# Fitting a nanobody to a Bacillus glutaredoxin family protein

The surface this nanobody covers is a largely hydrophobic stretch of strand and helix, bordered by loops and the C-terminal tail, on a glutaredoxin family protein from Bacillus.

Target sequence: MTYQITLYSSKKCSFCFKQQKWLERNNIPYVLKDISEDTFSKEMKSLKIPAVPFTIIKTKTDVISLLGFQESILEELLISGSGY

Starting nanobody: EVQLVESGGGLVQPGGSLTLSCAASGFTDDIIFDAWYRQAPGKKRELVAGIDINGNTLYMDSVKGRFTISRDNAKNSVYLQMNSLRAEDTAVYYCATYRADFGDDPYEAKATPLWGQGTLVTVSS

Residues are numbered sequentially along each chain, not by an antibody scheme. All structures are models, and computation, not experiment, decides whether a change strengthens binding, weakens it or leaves it alone.

The target's strand residues I64, L66 and L67 and helix residues I73 and L77 form a nonpolar patch, covered by binder residues including I32 and F33 of CDR1, framework L47 and L58 of CDR2. CDR3 hydrogen-bonds to the backbone of target V52 and reaches target C13 and F15, while the framework holds the target's tail at G83 and Y84.

Every change is made in the binder. Each variant is built from and compared with the reference, the best design so far, which is initially the starting nanobody.

## F to Y at position 102 and Y to T at position 107

With tyrosine at 102 and threonine at 107, the variant outperforms the start in silico and becomes the reference. In CDR3, F102 rests against target A51, whereas Y102 only grazes target A51 and L67. Position 107 keeps its main-chain hydrogen bond to target V52, which needs no aromatic ring. These contacts neither explain the gain nor show which change produces it.

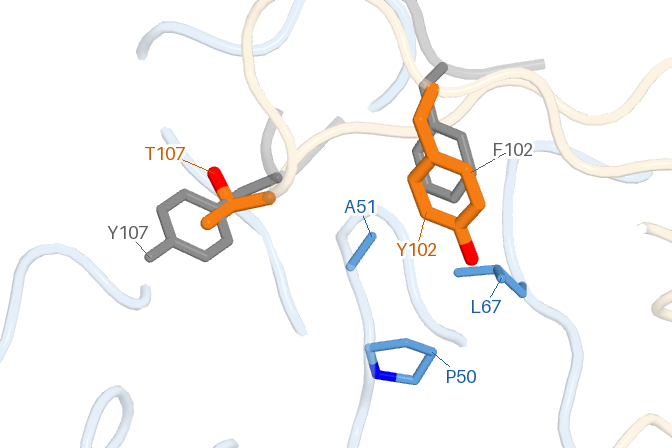
F to Y at position 102 and Y to T at position 107 beside target P50, A51 and L67, with old side chains gray, new ones orange and target residues blue. Dashes in these pictures mark polar contacts in a single prediction; the text counts only contacts that most of the models share.

## K to S at position 110

Serine at 110 underperforms badly in silico. K110 in CDR3 lies against target F15, but S110 only brushes target F15, G68 and F69, and binder Y98 loses contact with target Q70. Lysine's long hydrocarbon stem probably covers the aromatic ring in a way serine cannot.

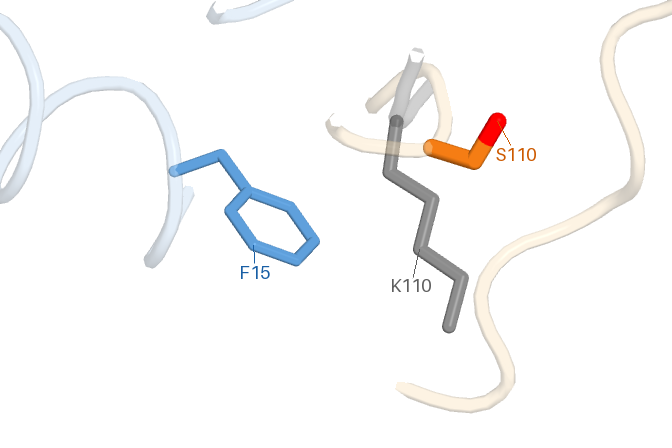
K to S at position 110, with target F15.

## F to M at position 33

In silico, methionine at 33 underperforms by a wide margin. The reference's F33 sits on target L66 and I73. M33 keeps both and reaches target I64, while binder P113 meets target S72. The added contacts do not account for the loss; a flexible chain may simply fit this patch less well than a flat, rigid ring.

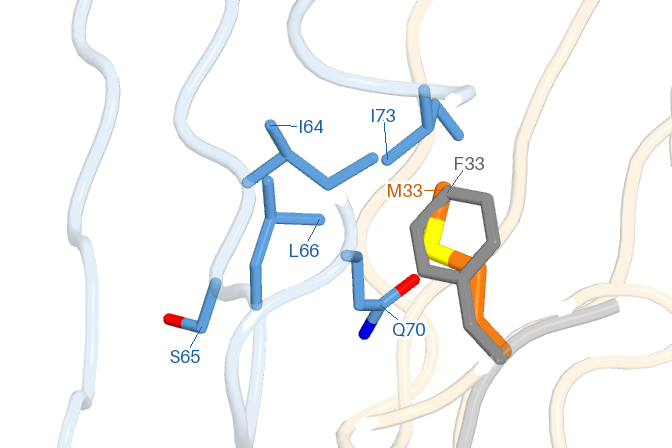
F to M at position 33, with target I64, L66 and I73.

## F to P at position 33 and Y to G at position 102

Proline at 33 together with glycine at 102 greatly underperforms in silico. The variant cannot be placed reliably on the target. It lacks both the ring covering target L66 and I73 and the one near target A51, and either change could also alter the shape of its loop.

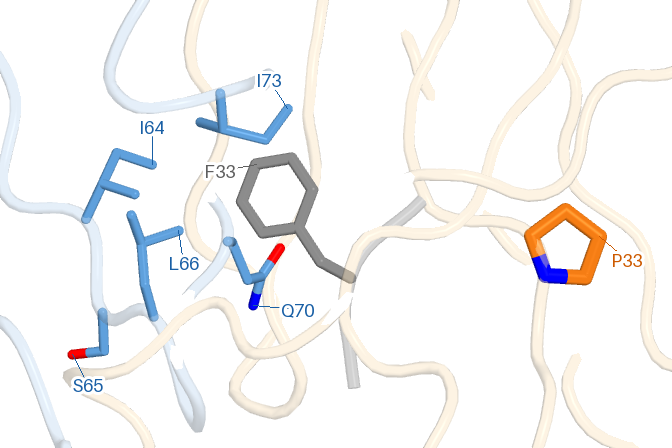
F to P at position 33, overlaid on the reference's pose, with target L66 and I73.

## Y to E at position 59 and E to G at position 108

The variant carrying glutamate at 59 and glycine at 108 underperforms heavily in silico. In the reference, Y59 of CDR2 skims target D62 and Y84, and E108 of CDR3 leans on target C13. No dependable complex emerges for the variant. Repulsion from target D62, loss of the C13 contact or a looser CDR3 could each contribute.

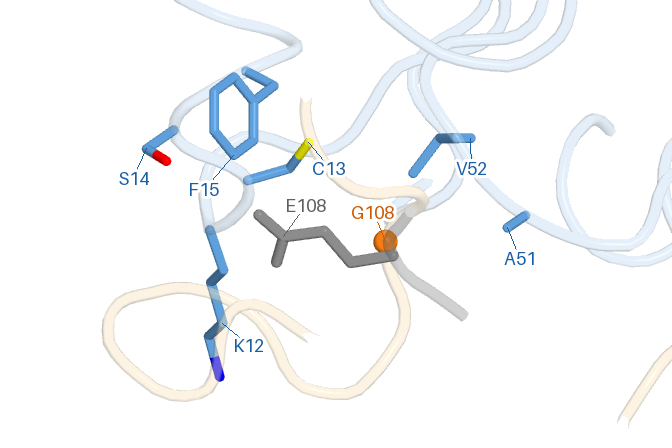
E to G at position 108, with target C13, F15 and V52.

## D to I at position 52

Isoleucine at 52 leaves the design far underperforming the reference in silico. D52 in CDR2 touches target S65 and hydrogen-bonds to its backbone, while the I52 variant has no trustworthy docked position. A hydrocarbon side chain cannot make that bond and may leave a polar group on the target's strand without a partner.

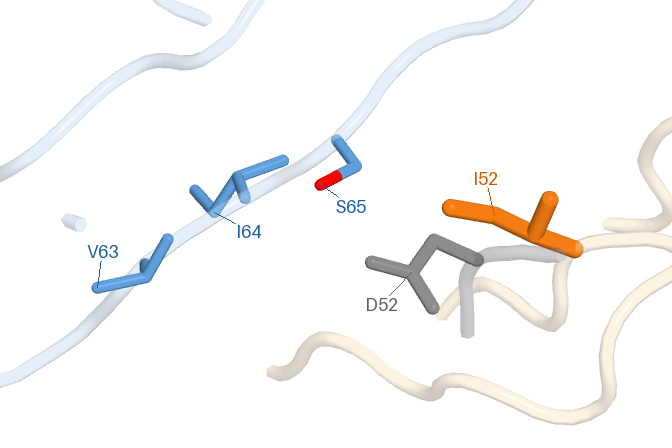
D to I at position 52, with target V63, I64 and S65.

## L to F at position 58

Phenylalanine at 58 underperforms sharply in silico. Like leucine, it contacts target I64, L77 and Y84, but its surroundings shift. Binder I53 gains target F54 and L67, and binder N54 bonds to target S65. Meanwhile, framework L47 loses its packing and backbone hydrogen bond with target Y84, and framework D61 loses its backbone bond to target G83. The larger ring seems to pry the tail away, at a cost the new contacts do not repay.

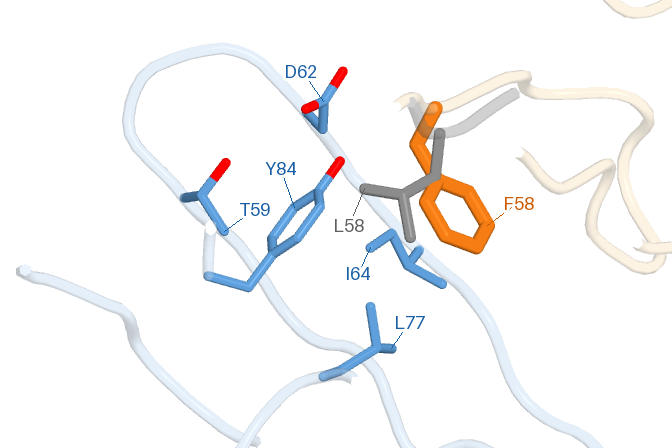
L to F at position 58, with target I64, L77 and Y84.

## D to W at position 52

With tryptophan at 52, the nanobody underperforms severely in silico. Its placement is uncertain, and the carboxylate that bonds to the backbone of target S65 is gone. Taken with isoleucine, this suggests a site suited to a compact hydrogen-bond acceptor rather than hydrophobic bulk.

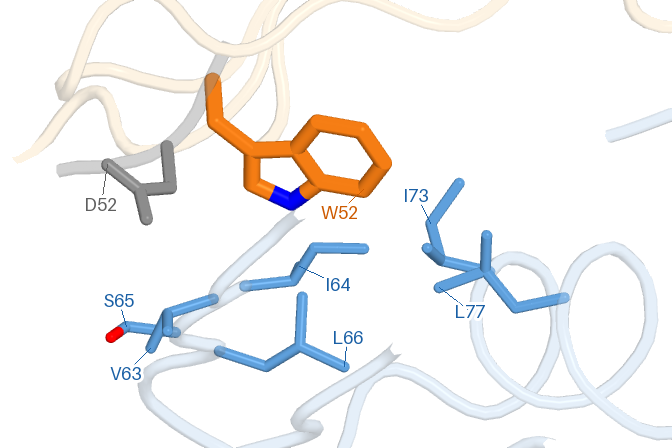
D to W at position 52, with target I64, S65 and L66.

## A to G at position 100

Glycine at 100 underperforms by a large margin in silico. A100 in CDR3 makes only glancing contact with target L67, yet the variant yields no convincing complex. So small a contact hardly explains the result. Glycine's backbone freedom may unsettle the loop.

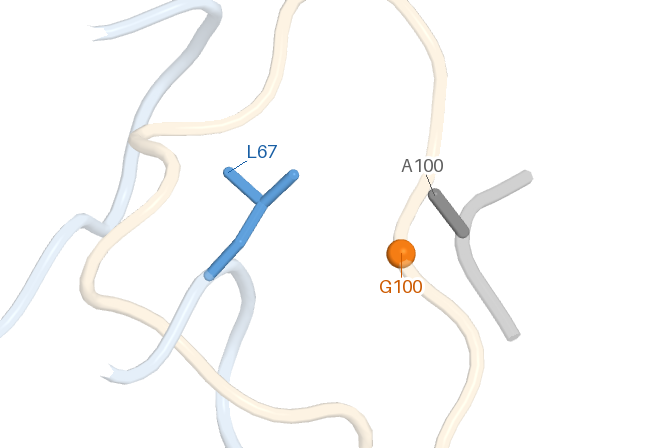
A to G at position 100, overlaid on the reference's pose, with target L67.

## A to Y at position 111

In silico, tyrosine at 111 strongly underperforms alanine. A111 in CDR3 sits against target Q70. Y111 keeps that contact and adds target G68, but framework Y37 parts from target E76. Making room for the ring may shift the nanobody against the target's helix.

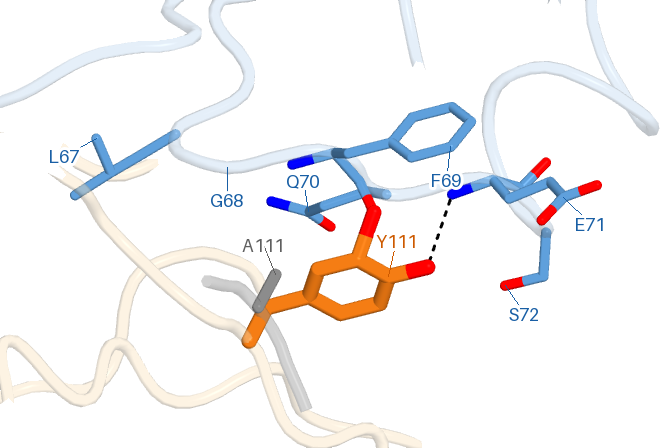
A to Y at position 111, with target G68, F69 and Q70.

## Y to F at position 102 and T to L at position 107

Phenylalanine at 102 with leucine at 107 roughly matches the reference in silico, so Y102 and T107 stay. F102 regains its contact with target A51, and L107 preserves the backbone bond to target V52. This variant differs from the start only at 107, which suggests that the earlier gain owes more to replacing Y107 than to adding a hydroxyl at 102.

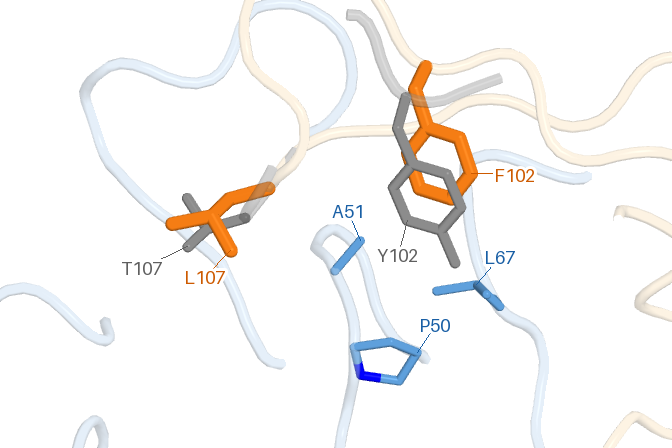
Y to F at position 102 and T to L at position 107, with target P50, A51 and L67.

## F to H at position 33 and K to L at position 110

Pairing histidine at 33 with leucine at 110 gives a variant that greatly underperforms in silico. Its position on the target is unresolved. Histidine offers target L66 and I73 a more polar ring, and leucine lacks lysine's reach toward target F15. Either change could be responsible.

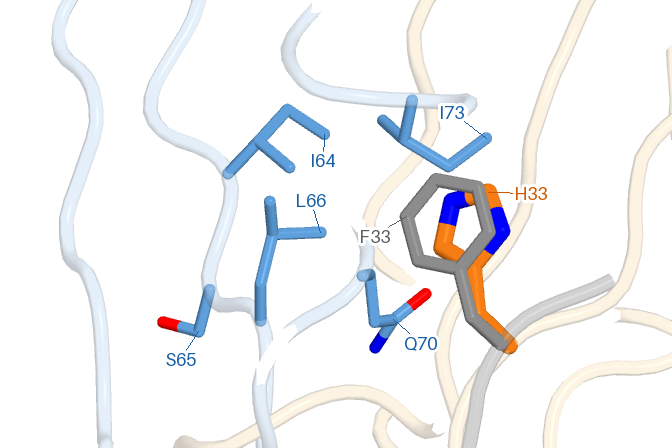
F to H at position 33, overlaid on the reference's pose, with target L66 and I73.

## F to K at position 33

Lysine at 33 underperforms drastically in silico. The model offers no reliable arrangement of the pair. Taking phenylalanine's place on target L66 and I73 would bury a charge against hydrocarbon, which is probably costly.

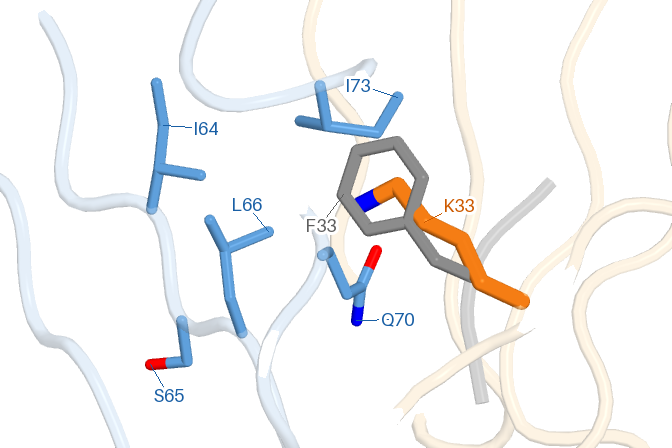
F to K at position 33, with target I64, L66 and I73.

## E to W at position 108 and A to K at position 109

Tryptophan at 108 and lysine at 109 together underperform heavily in silico. Position 108 moves from target C13 to target L67 and G68, and K109 lies on target F15 without A109's backbone bond to target V52. Binder T107 also loses its bond to V52, and binder Y98 and A111 leave target Q70. CDR3 appears to slip out of its backbone pairing, though neither change can be singled out.

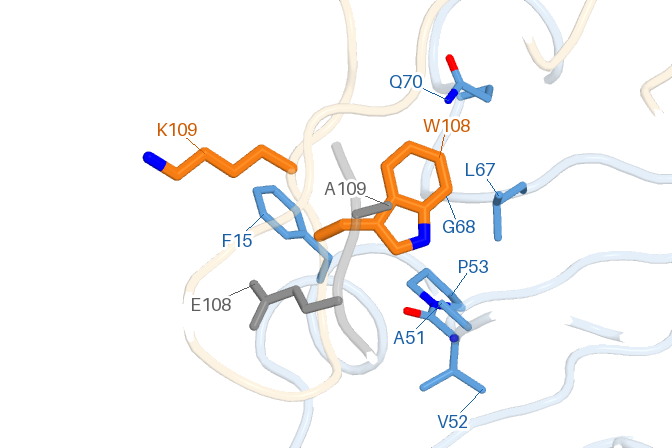
E to W at position 108 and A to K at position 109, with the reference overlaid on the variant's pose, near target F15, V52, L67 and G68.

## I to V at position 32

Valine at 32 outperforms isoleucine in silico, and this variant becomes the reference. Both side chains rest on target L67, so the contacts leave the gain unexplained. Valine keeps the branched, nonpolar character with one carbon fewer and may fit more comfortably.

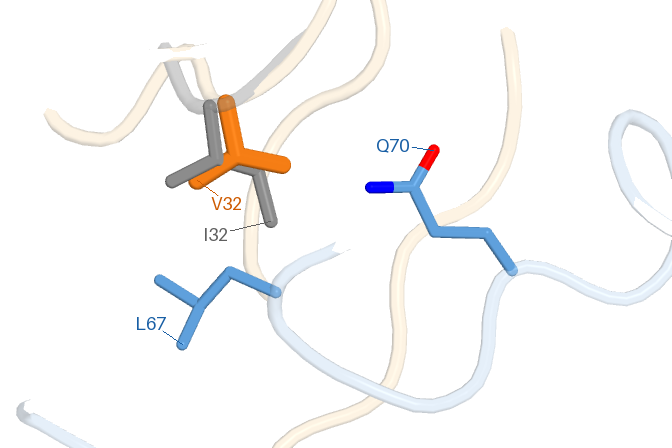
I to V at position 32, with target L67 and Q70.

## Y to V at position 98

With valine at 98, the design outperforms the reference in silico and replaces it. Y98 in CDR3 contacts target Q70 and I73 and hydrogen-bonds to target S72; V98 retains only Q70. Elsewhere, binder L47, I53 and A109 gain contact with target I73, F54 and L67, respectively. The binder also gives up F33's contact with target I64, K64's salt bridge to target D62 and A109's backbone bond to target F69. The smaller side chain may let the nanobody settle onto the hydrophobic surface, outweighing those losses.

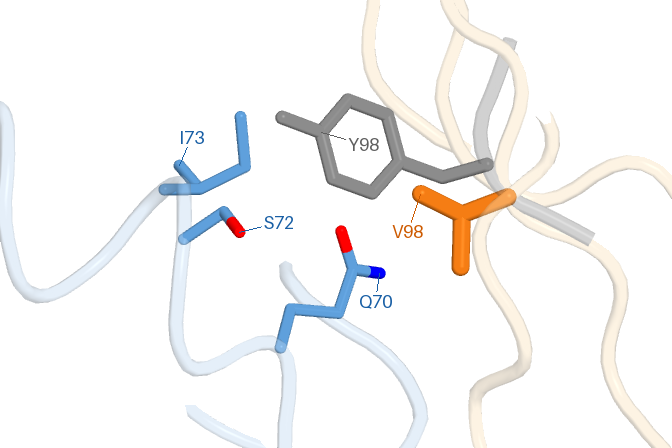
Y to V at position 98, with target Q70, S72 and I73.

## V to T at position 32 and I to Q at position 53

In silico, threonine at 32 plus glutamine at 53 underperforms by a wide margin. T32 still meets target L67, but Q53 trades I53's packing against target F54 and L67 for a hydrogen bond to target S65. Binder D52 stops packing against S65, while binder F33 gains target I64 and binder E108 bonds to target S14. Both changes add polarity near target L67, a plausible penalty that cannot be assigned to either alone.

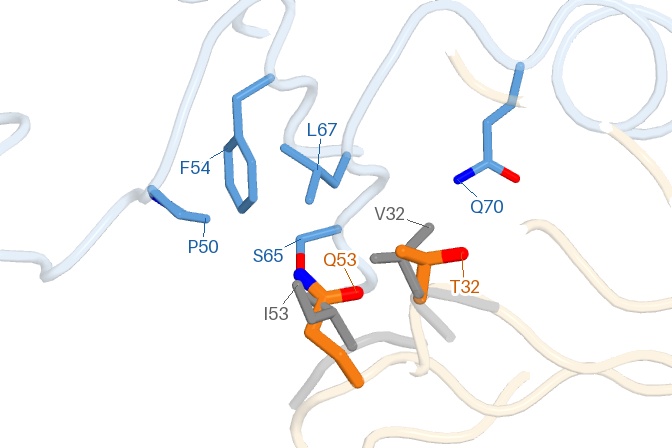
V to T at position 32 and I to Q at position 53, with target F54, S65 and L67.

## Y to W at position 59

Tryptophan at 59 underperforms in silico. Y59 only skirts target G83 and Y84, and W59 likewise makes little contact with Y84. However, binder L47 and D61 lose their packing against that target tyrosine, and L47 also loses its backbone hydrogen bond to it. The cost therefore seems indirect, arising from a disturbed tail.

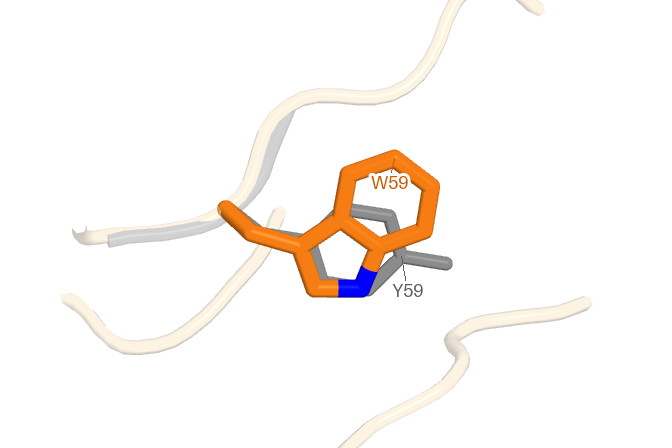
Y to W at position 59, with no target residue near enough to draw.

## F to V at position 33

The variant with valine at 33 underperforms severely in silico. Where F33 covers target L66 and I73, V33 only grazes them and target S65 and Q70. Binder L47 loses target I73 and its backbone bonds to target E76 and Y84. New interactions of binder D52, K64 and E108 with target I64, D62 and S14, respectively, do not compensate. Valine is probably too short to fill the ring's place.

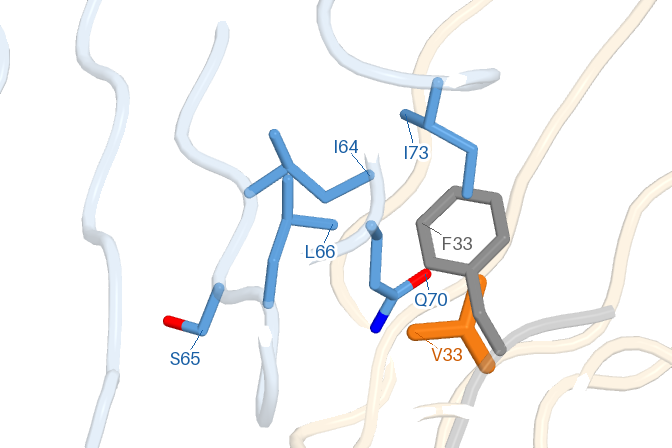
F to V at position 33, with target S65, L66, Q70 and I73.

## The resulting design

The best design carries I to V at position 32, Y to V at position 98, F to Y at position 102 and Y to T at position 107. It far outperforms the starting nanobody in silico, and its interface is predicted with confidence.

Final sequence: EVQLVESGGGLVQPGGSLTLSCAASGFTDDIVFDAWYRQAPGKKRELVAGIDINGNTLYMDSVKGRFTISRDNAKNSVYLQMNSLRAEDTAVYYCATVRADYGDDPTEAKATPLWGQGTLVTVSS

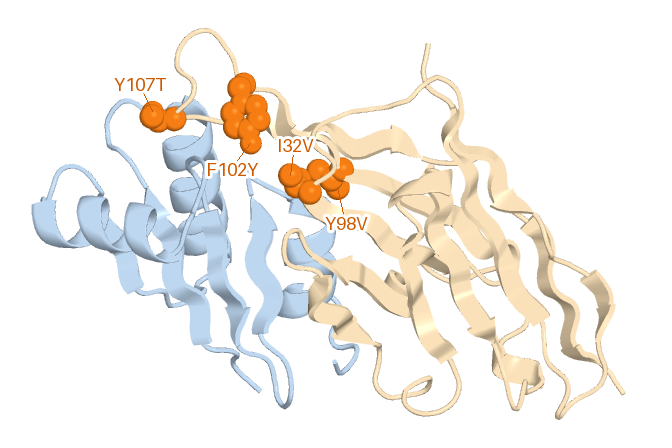
The final complex, with the target pale blue, the binder pale orange and side chains that differ from the start as orange spheres.

## What this target wants from a binder

The predictions favor closely fitted nonpolar side chains over the target's central patch. Binder position 33 prefers phenylalanine against target L66 and I73, and flexible, short or charged replacements all fare much worse. Valine suits position 32 beside target L67 and position 98 beside target Q70. Binder I53 covers target F54 and L67, and making 32 and 53 polar together is disfavored.

Around that patch, the models favor preserving backbone hydrogen bonds. Binder D52 supplies a compact acceptor for target S65, and the main chain at binder 107 and 109 pairs with target V52, with threonine or leucine acceptable at 107. CDR3 does best with a long lysine at 110 over target F15 and alanines at 100 and 111. Binder L47 and D61 hold the target's tail, an arrangement that L58 and Y59 appear to accommodate.

The predictions argue against larger side chains at binder 58, 59 and 111, combined bulk at 108 and 109, hydrophobic residues at 52 and glycine at 100. Extra contacts alone are a poor guide to predicted affinity here, especially when they come at the expense of the target's tail or the backbone pairing of CDR3.